Client: A phenylalanine on a strand of the phage NinH protein from Providencia marks the site this nanobody faces.

The target sequence is: MQAEITTIPELLIKHYGNMTAVARELGVYRATVRRFARDLNGSEHLVSRGQLFTMCRQRGTSGNKL

The starting nanobody is: EVQLVESGGGLVQPGRSLTLSCAASGFTISDYLMGWYRQAPGKQRELVAAIYDSGTFDADSVKGRFTISRDNAKNSIYLQMNSLRPEDTALYYCAAVRRLLSLDYWGQGTQVTVSS

Modelled complex:
């Protein structure tokens, strides 16, 4: 099988930076594309077969970031 | 040699639970995105759940019912499947993806059949 997982940054490269085109492909708002536009490693999202998946983190902290 | 071996599939009644296991050899699962995919007859293969480093990703169709987990010491992942429905009937595959290297490994699959 070939790799079935990609990311929004990779889709943006494919679409020459066109966030609207990526949003249309994924069926999400453009703001959602912007939210993940810099998640280069896919640590907070992934895309499989045109569907966006977002990370479910362990809750119990206030979301303190490093 | 790289190998992924799924187990735990079977025939179960609707509403029951089942746990799938996937044992990996030939590589360390902590370096990969590990996932469960499924393919029902006549349908496209779909990602069910994935686990990488600090978090999990679940398909909406199974959210709240299925839970992926990882045991790095046993080099294995699991899929806890609760409240099973006939629509969950499929061949379930374990996969390991190292996306930056475009490297995928796949198991042979384990059948889950949910039927009265």
């Amino acid at each position: 099988m070939q790799a079935e997982i990609t990311t929004i940054p990779e889709l943006l490269i494919k679409h020459y930076g066109n966030m609207t085109a990526v949003a249309r492909e994924l069926g999400v708002y453009r703001a959602t594309v912007r939210r993940f536009a810099r998640d280069l490693n896919g640590s907070e999202h992934l895309v499989s077969r045109g569907q966006l998946f977002t990370m479910c983190r362990q809750r119990g902290t206030s979301g303190n970031k490093l | 040699e790289v190998q992924l071996v799924e187990s735990g599939g079977g025939l179960v009644q609707p509403g029951r639970s089942l746990t799938l296991s996937c044992a990996a050899s030939g590589f360390t699962i902590s370096d990969y995105l590990m996932g469960w995919y499924r393919q029902a007859p006549g349908k496209q293969r779909e990602l069910v759940a994935a686990i990488y480093d600090s978090g999990t990703f679940d398909a909406d169709s199974v959210k709240g019912r299925f839970t992926i987990s990882r045991d790095n010491a046993k080099n294995s992942i699991y899929l806890q499947m609760n409240s099973l429905r006939p629509e969950d009937t499929a061949l379930y595959y374990c996969a390991a993806v190292r996306r930056l290297l475009s490297l995928d490994y796949w198991g042979q699959g384990t059948q889950v059949t949910v039927s009265s």

How do they meet?

Consultant: That residue, target Phe53, lies against binder Leu47 in the framework and Phe57 in CDR2. The binder's CDR3 meets the target's N-terminal segment, and its Arg99 forms a salt bridge with target Glu10. Numbering runs sequentially along each chain, not by an antibody scheme. Every structure and outcome here comes from computation rather than an experiment.

Client: With that nanobody as parent, what do Ser54→Gly and Phe57→Tyr do together?

Consultant: In CDR2, Ser54 has no lasting contact, while Phe57 nestles among target Glu44, His45, Leu46, Phe53, Thr54 and Met55. The pair is expected to hurt. The mutant cannot be placed reliably, and neither mutation can be blamed alone.

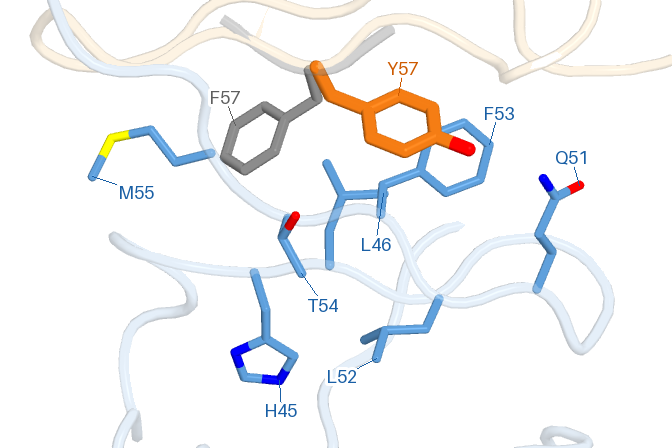
Phe57→Tyr overlaid on the parent's pose, with the old side chain gray, the new one orange, and target residues including Leu46 and Phe53 blue. Dashes in these pictures mark polar contacts in a single prediction; the discussion ignores those that don't recur across predictions.

Client: And Phe57→Tyr with Asp104→Ala?

Consultant: Phe57 covers the target's strands, and Asp104 in CDR3 hydrogen-bonds to the backbone of target Ala3. Predicted affinity decreases. No dependable pose emerges; alanine cannot make that side-chain bond, but the tyrosine may also contribute.

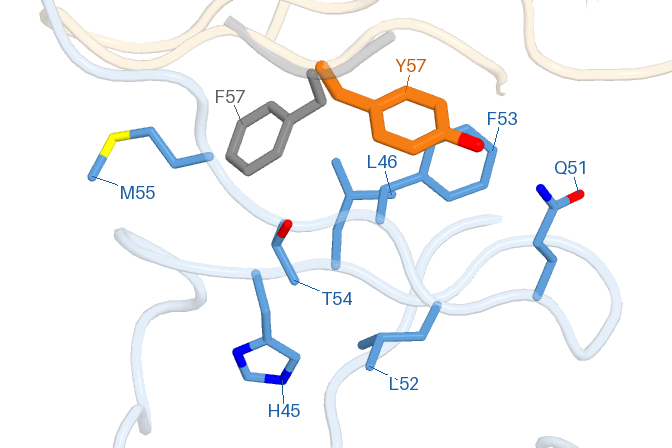
Phe57→Tyr on the parent's pose, beside target His45, Leu46 and Phe53.

Client: What about Thr56→Ile with Leu100→Val?

Consultant: Thr56 in CDR2 pairs backbone to backbone with target Cys56, and Leu100 in CDR3 grazes target Asn41. This mutant is expected to be a weaker binder. Its placement is too uncertain to show why.

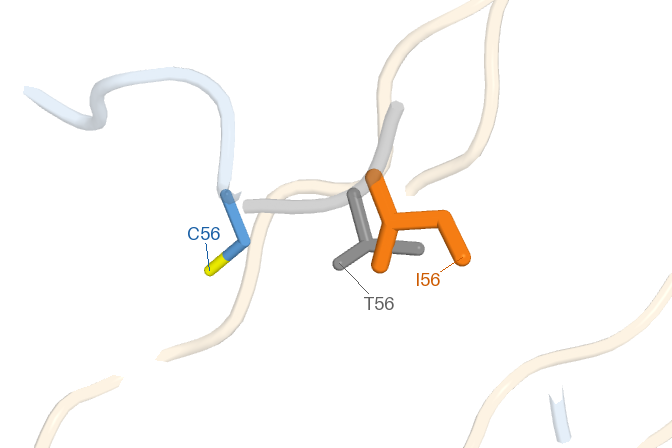
Thr56→Ile beside target Cys56.

Client: What does Phe57→Asn do alone?

Consultant: It removes the ring lying against target Leu46, Phe53 and Met55, and is predicted to be damaging. The new contacts are unresolved, but a small polar amide probably cannot cover that largely hydrophobic patch.

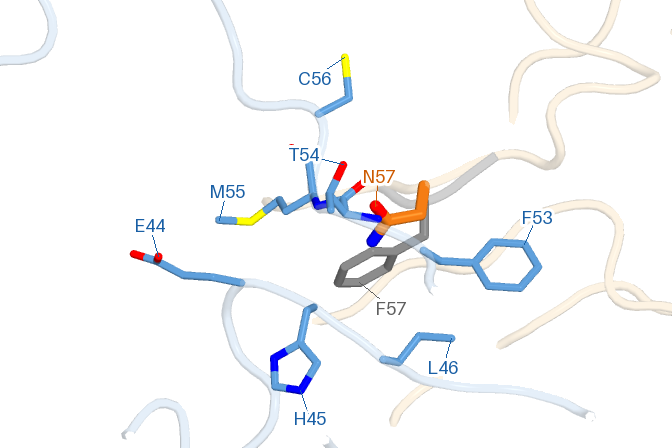
Phe57→Asn on the parent's pose, near target Leu46, Phe53 and Met55.

Client: How about Gly55→Met?

Consultant: This CDR2 glycine only brushes target Met55 and Cys56. The mutation is predicted to weaken binding. There is no trustworthy pose, though the loop may need glycine's small size or backbone freedom.

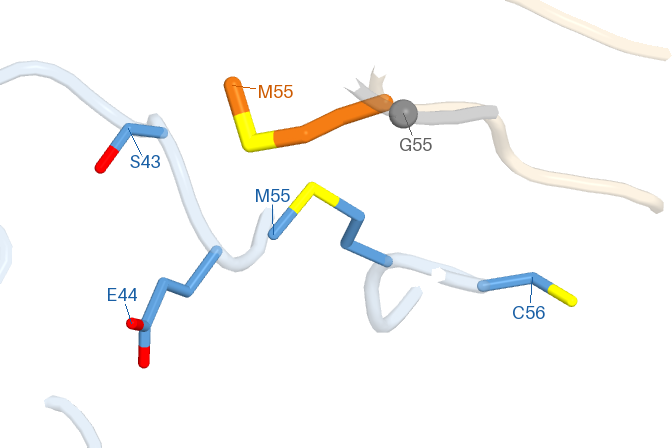
Gly55→Met on the parent's pose, near target Ser43, Met55 and Cys56.

Client: And Gly55→Tyr?

Consultant: A ring replaces the glycine skimming target Met55 and Cys56, and is expected to hurt. The geometry is again uncertain, but the result fits a position unsuited to bulk.

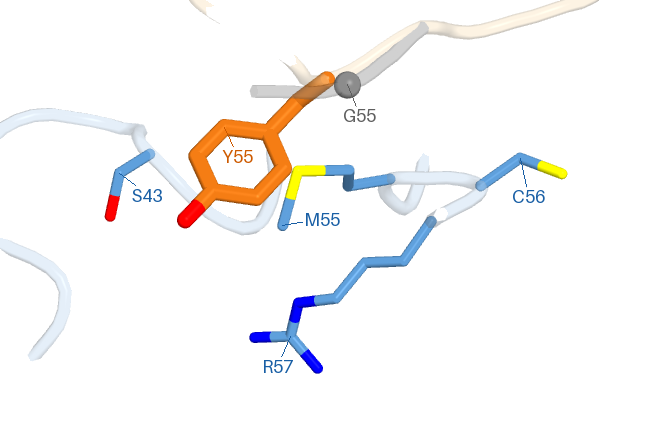
Gly55→Tyr on the parent's pose, near target Met55, Cys56 and Arg57.

Client: What happens with Ala59→Leu?

Consultant: Ala59 in CDR2 scarcely reaches target Phe53. Leucine is predicted to strengthen binding, and this mutant becomes the parent. The longer side chain rests against that ring, probably burying more hydrophobic surface, although binder Gln44 loses its hydrogen bond to target Arg49.

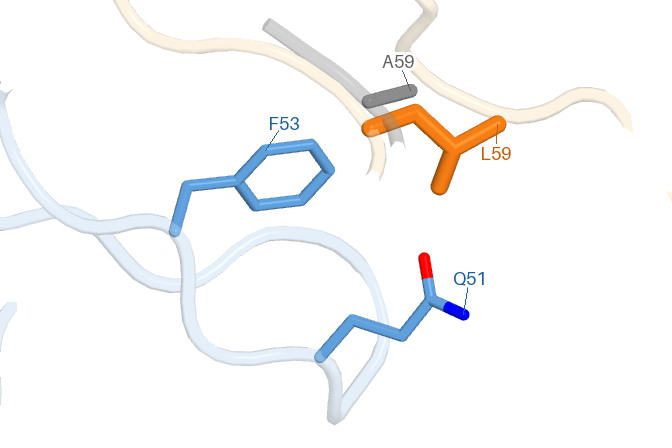
Ala59→Leu beside target Gln51 and Phe53.

Client: From there, what about Gly55→Tyr with Leu59→Val?

Consultant: Gly55 lightly meets target Met55 and Cys56, while Leu59 leans on target Phe53. Predicted affinity decreases sharply. No reliable pose results; bulk at binder position 55 and shorter reach at 59 could both matter.

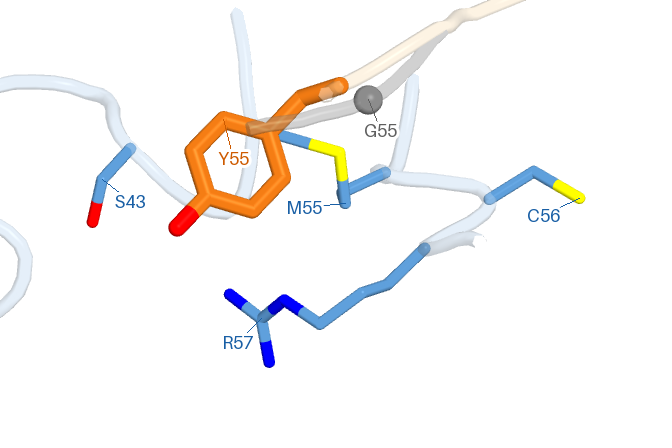
Gly55→Tyr on the parent's pose, with target Ser43, Met55 and Cys56.

Client: And Phe57→Lys?

Consultant: The parent's ring contacts target His45, Leu46 and Phe53 through Met55. Lysine is predicted to be damaging. Its contacts are uncertain, but a flexible, charged chain is likely a poor match for that surface.

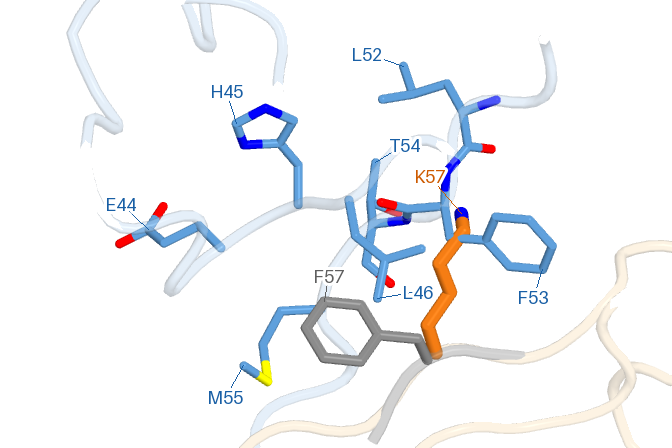
Phe57→Lys on the parent's pose, among target His45, Leu46 and Phe53.

Client: What does Val97→Ile do?

Consultant: Val97 in CDR3 sits against target Ile5. The mutation is expected to help greatly and is carried forward. Isoleucine keeps that contact, and its extra carbon may fill the space more snugly. The interface also shifts: binder Tyr52 gains contact with target Met55, while binder Leu33 leaves target Ile5.

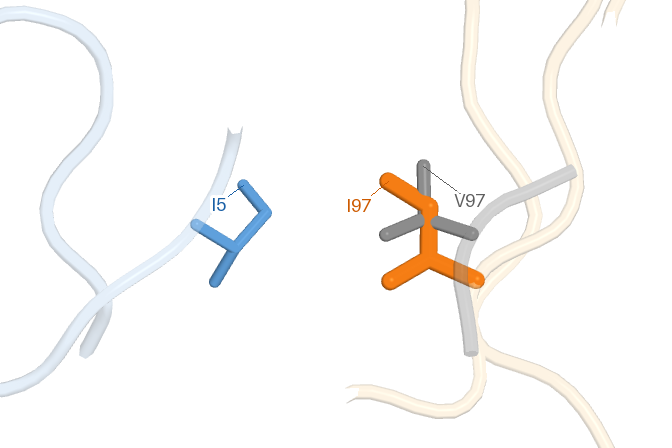
Val97→Ile beside target Ile5.

Client: How do Phe57→Lys and Asp58→Tyr fare together?

Consultant: Phe57 occupies the patch around target Phe53, a residue its CDR2 neighbor Asp58 just grazes. The mutant is expected to be a much weaker binder. It has no convincing pose, and a ring next door apparently cannot replace the one removed.

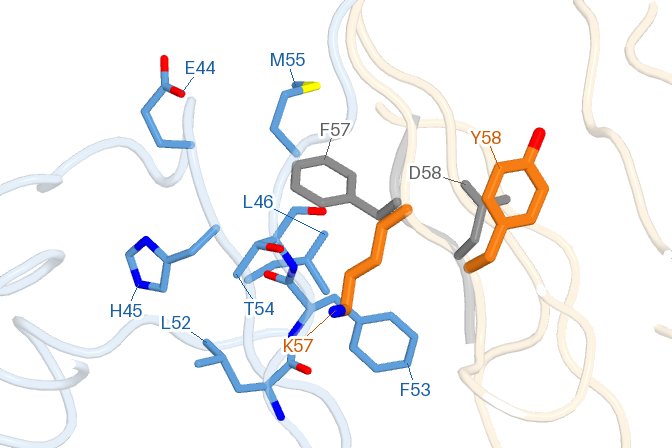
Phe57→Lys and Asp58→Tyr on the parent's pose, near target Leu46, Phe53 and Met55.

Client: What about Tyr52→Asn with Asp104→Trp?

Consultant: Tyr52 in CDR2 lies against target Met55, and Asp104 now only brushes target Met1. The pair is predicted to be tolerated, with essentially no change, so the parent stays. Asn52 hydrogen-bonds to the backbone of target Ser43, Trp104 meets target Gln2, and binder Ser54 reaches target Met55. These gains may simply offset what is lost.

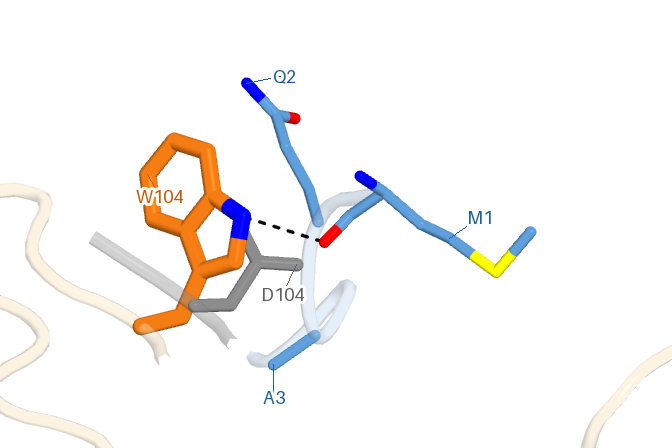
Asp104→Trp beside target Met1, Gln2 and Ala3.

Client: And Tyr52→Val with Ser102→Arg?

Consultant: Tyr52 rests on target Met55, while Ser102 in CDR3 has no steady partner. Predicted affinity increases greatly, making this the new parent. Yet Val52 hardly reaches target Met55, and Arg102 only skims target Met1. Those contacts do not explain the gain, and neither mutation can take sole credit.

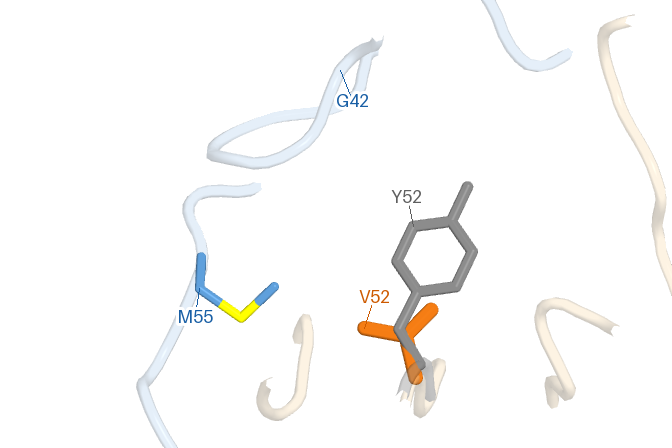
Tyr52→Val near target Gly42 and Met55.

Client: What does Phe57→Lys do in this parent?

Consultant: The ring still spans target His45, Leu46 and Phe53 through Met55. Replacing it is expected to hurt badly. The mutant lacks a dependable pose, plausibly because burying a charge there is costly.

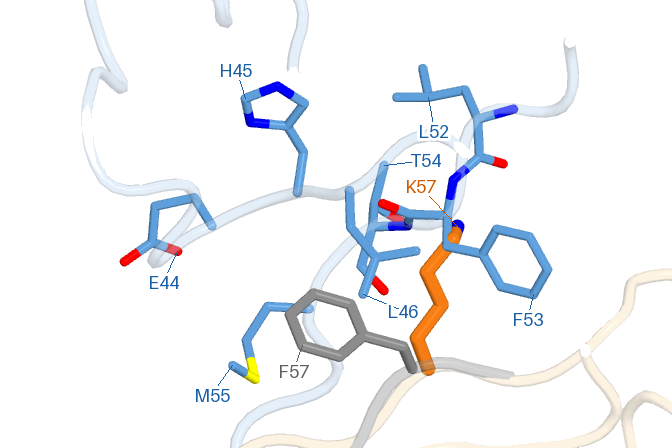
Phe57→Lys on the parent's pose, beside target Leu46, Phe53 and Met55.

Client: And Phe57→Gln?

Consultant: This puts a neutral amide where the ring meets those same residues. It is predicted to weaken binding severely. Placement is again uncertain, but glutamine carries no charge, so losing the broad nonpolar ring looks like the shared problem.

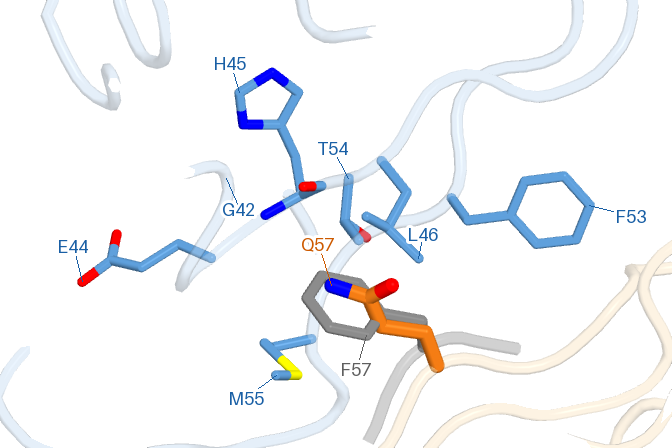
Phe57→Gln among target His45, Leu46, Phe53 and Met55.

Client: How about Phe57→Tyr with Leu103→Glu?

Consultant: Phe57 covers its usual patch, and Leu103 in CDR3 lightly touches target Met1. This mutant is expected to be a weaker binder. Tyr57 keeps the ring contacts and hydrogen-bonds to the backbone of target Gly42. Glu103 finds no steady partner, and binder Arg45 loses its backbone hydrogen bond with target Arg49. The added hydroxyl, the new charge or both could be responsible.

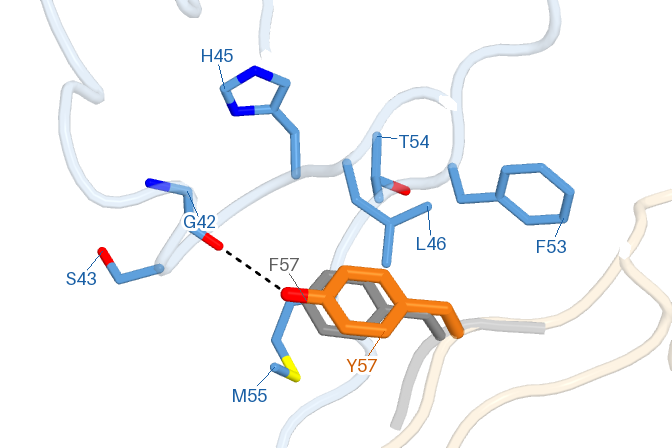
Phe57→Tyr with target Gly42, Leu46, Phe53 and Met55.

Client: What of Phe57→Lys with Asp58→Tyr in this parent?

Consultant: Phe57 lies across the target's strands, with Asp58 at the edge of target Phe53 and Cys56. The pair is predicted to be highly damaging. No clear pose emerges, as with lysine alone, so the tyrosine's own effect is unknown.

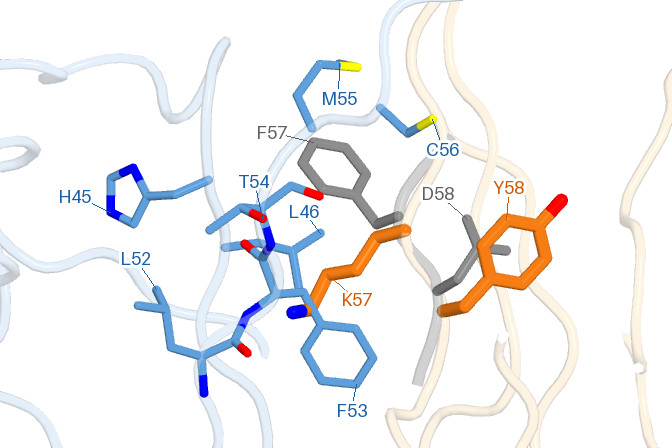
Phe57→Lys and Asp58→Tyr on the parent's pose, near target Phe53, Met55 and Cys56.

Client: And Asp104→Tyr?

Consultant: Here Asp104 contacts target Met1 and hydrogen-bonds to the backbone of target Gln2 and Ala3. Predicted affinity decreases. Tyrosine lies against target Glu4 instead, and target Ala3 loses both its hydrogen bond with binder Tyr37 and its contact with binder Ile97. In this parent, the compact carboxylate probably helps position the target's N-terminus.

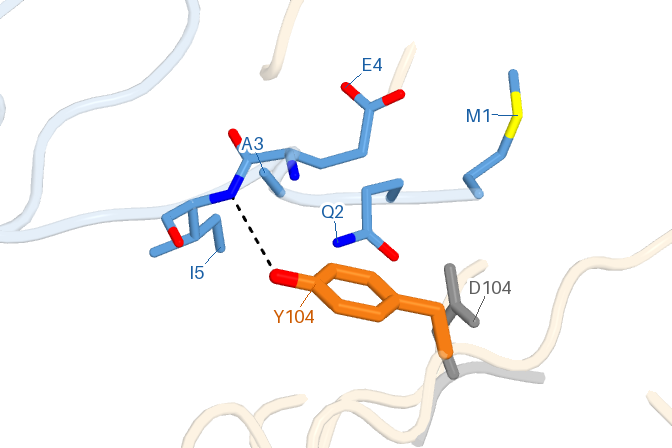
Asp104→Tyr beside target Met1 through Ile5.

Client: What does Thr56→Ile do alone?

Consultant: Thr56 shares a backbone hydrogen bond with target Cys56. Isoleucine is predicted to weaken binding greatly. That bond survives, but the one between the backbones of binder Ser54 and target Gln58 disappears. A bulkier side chain without a hydroxyl may disturb the loop's alignment.

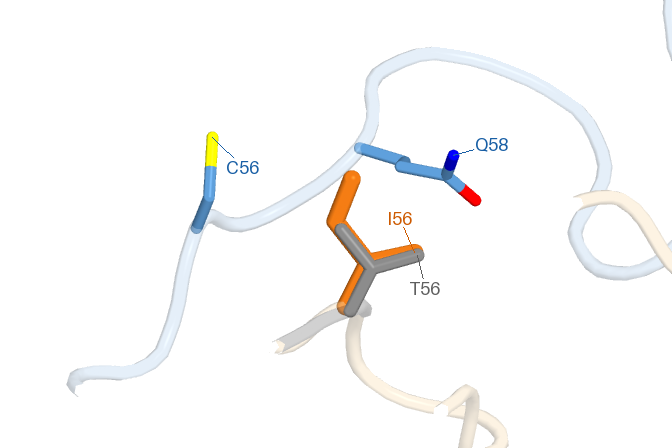
Thr56→Ile beside target Cys56 and Gln58.

Client: Which design comes out best overall?

Consultant: The one carrying Tyr52→Val, Ala59→Leu, Val97→Ile and Ser102→Arg. It is expected to be a much stronger binder than the start, and its interface is modelled with confidence.

Its sequence is: EVQLVESGGGLVQPGRSLTLSCAASGFTISDYLMGWYRQAPGKQRELVAAIVDSGTFDLDSVKGRFTISRDNAKNSIYLQMNSLRPEDTALYYCAAIRRLLRLDYWGQGTQVTVSS

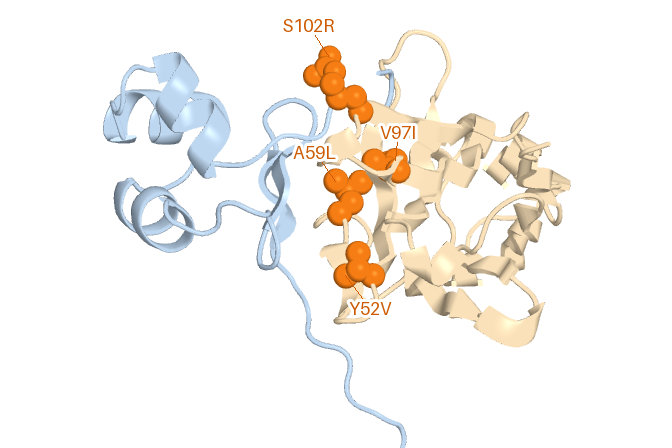
The whole final complex, with the target pale blue, the binder pale orange and side chains that differ from the start as orange spheres.

Client: So what does this target want from a binder?

Consultant: The predictions favor nonpolar cover around target Phe53: binder Phe57 across the patch, flanked by Leu47 and Leu59. Alongside, they favor keeping binder Gly55 and Thr56, with the backbones of Ser54 and Thr56 paired to target Gln58 and Cys56.

Toward the target's N-terminus, they favor the binder's hydrophobic Ile97, which ends up against target Ala3, and Asp104 for hydrogen bonds to the target backbone, supported by binder Tyr37 and Trp106. Binder Arg99 pairs with target Glu10, and binder Gln44 and Arg45 hold target Arg49, though no mutant tests them. Binder Val52 and Arg102 are favored together, for unclear reasons.

In the binder, the predictions argue against amides or lysine at 57, bulk at 55, isoleucine at 56 and tyrosine at 104. Tyrosine at 57 also appears only in mutants predicted to be weaker, though always beside a second mutation.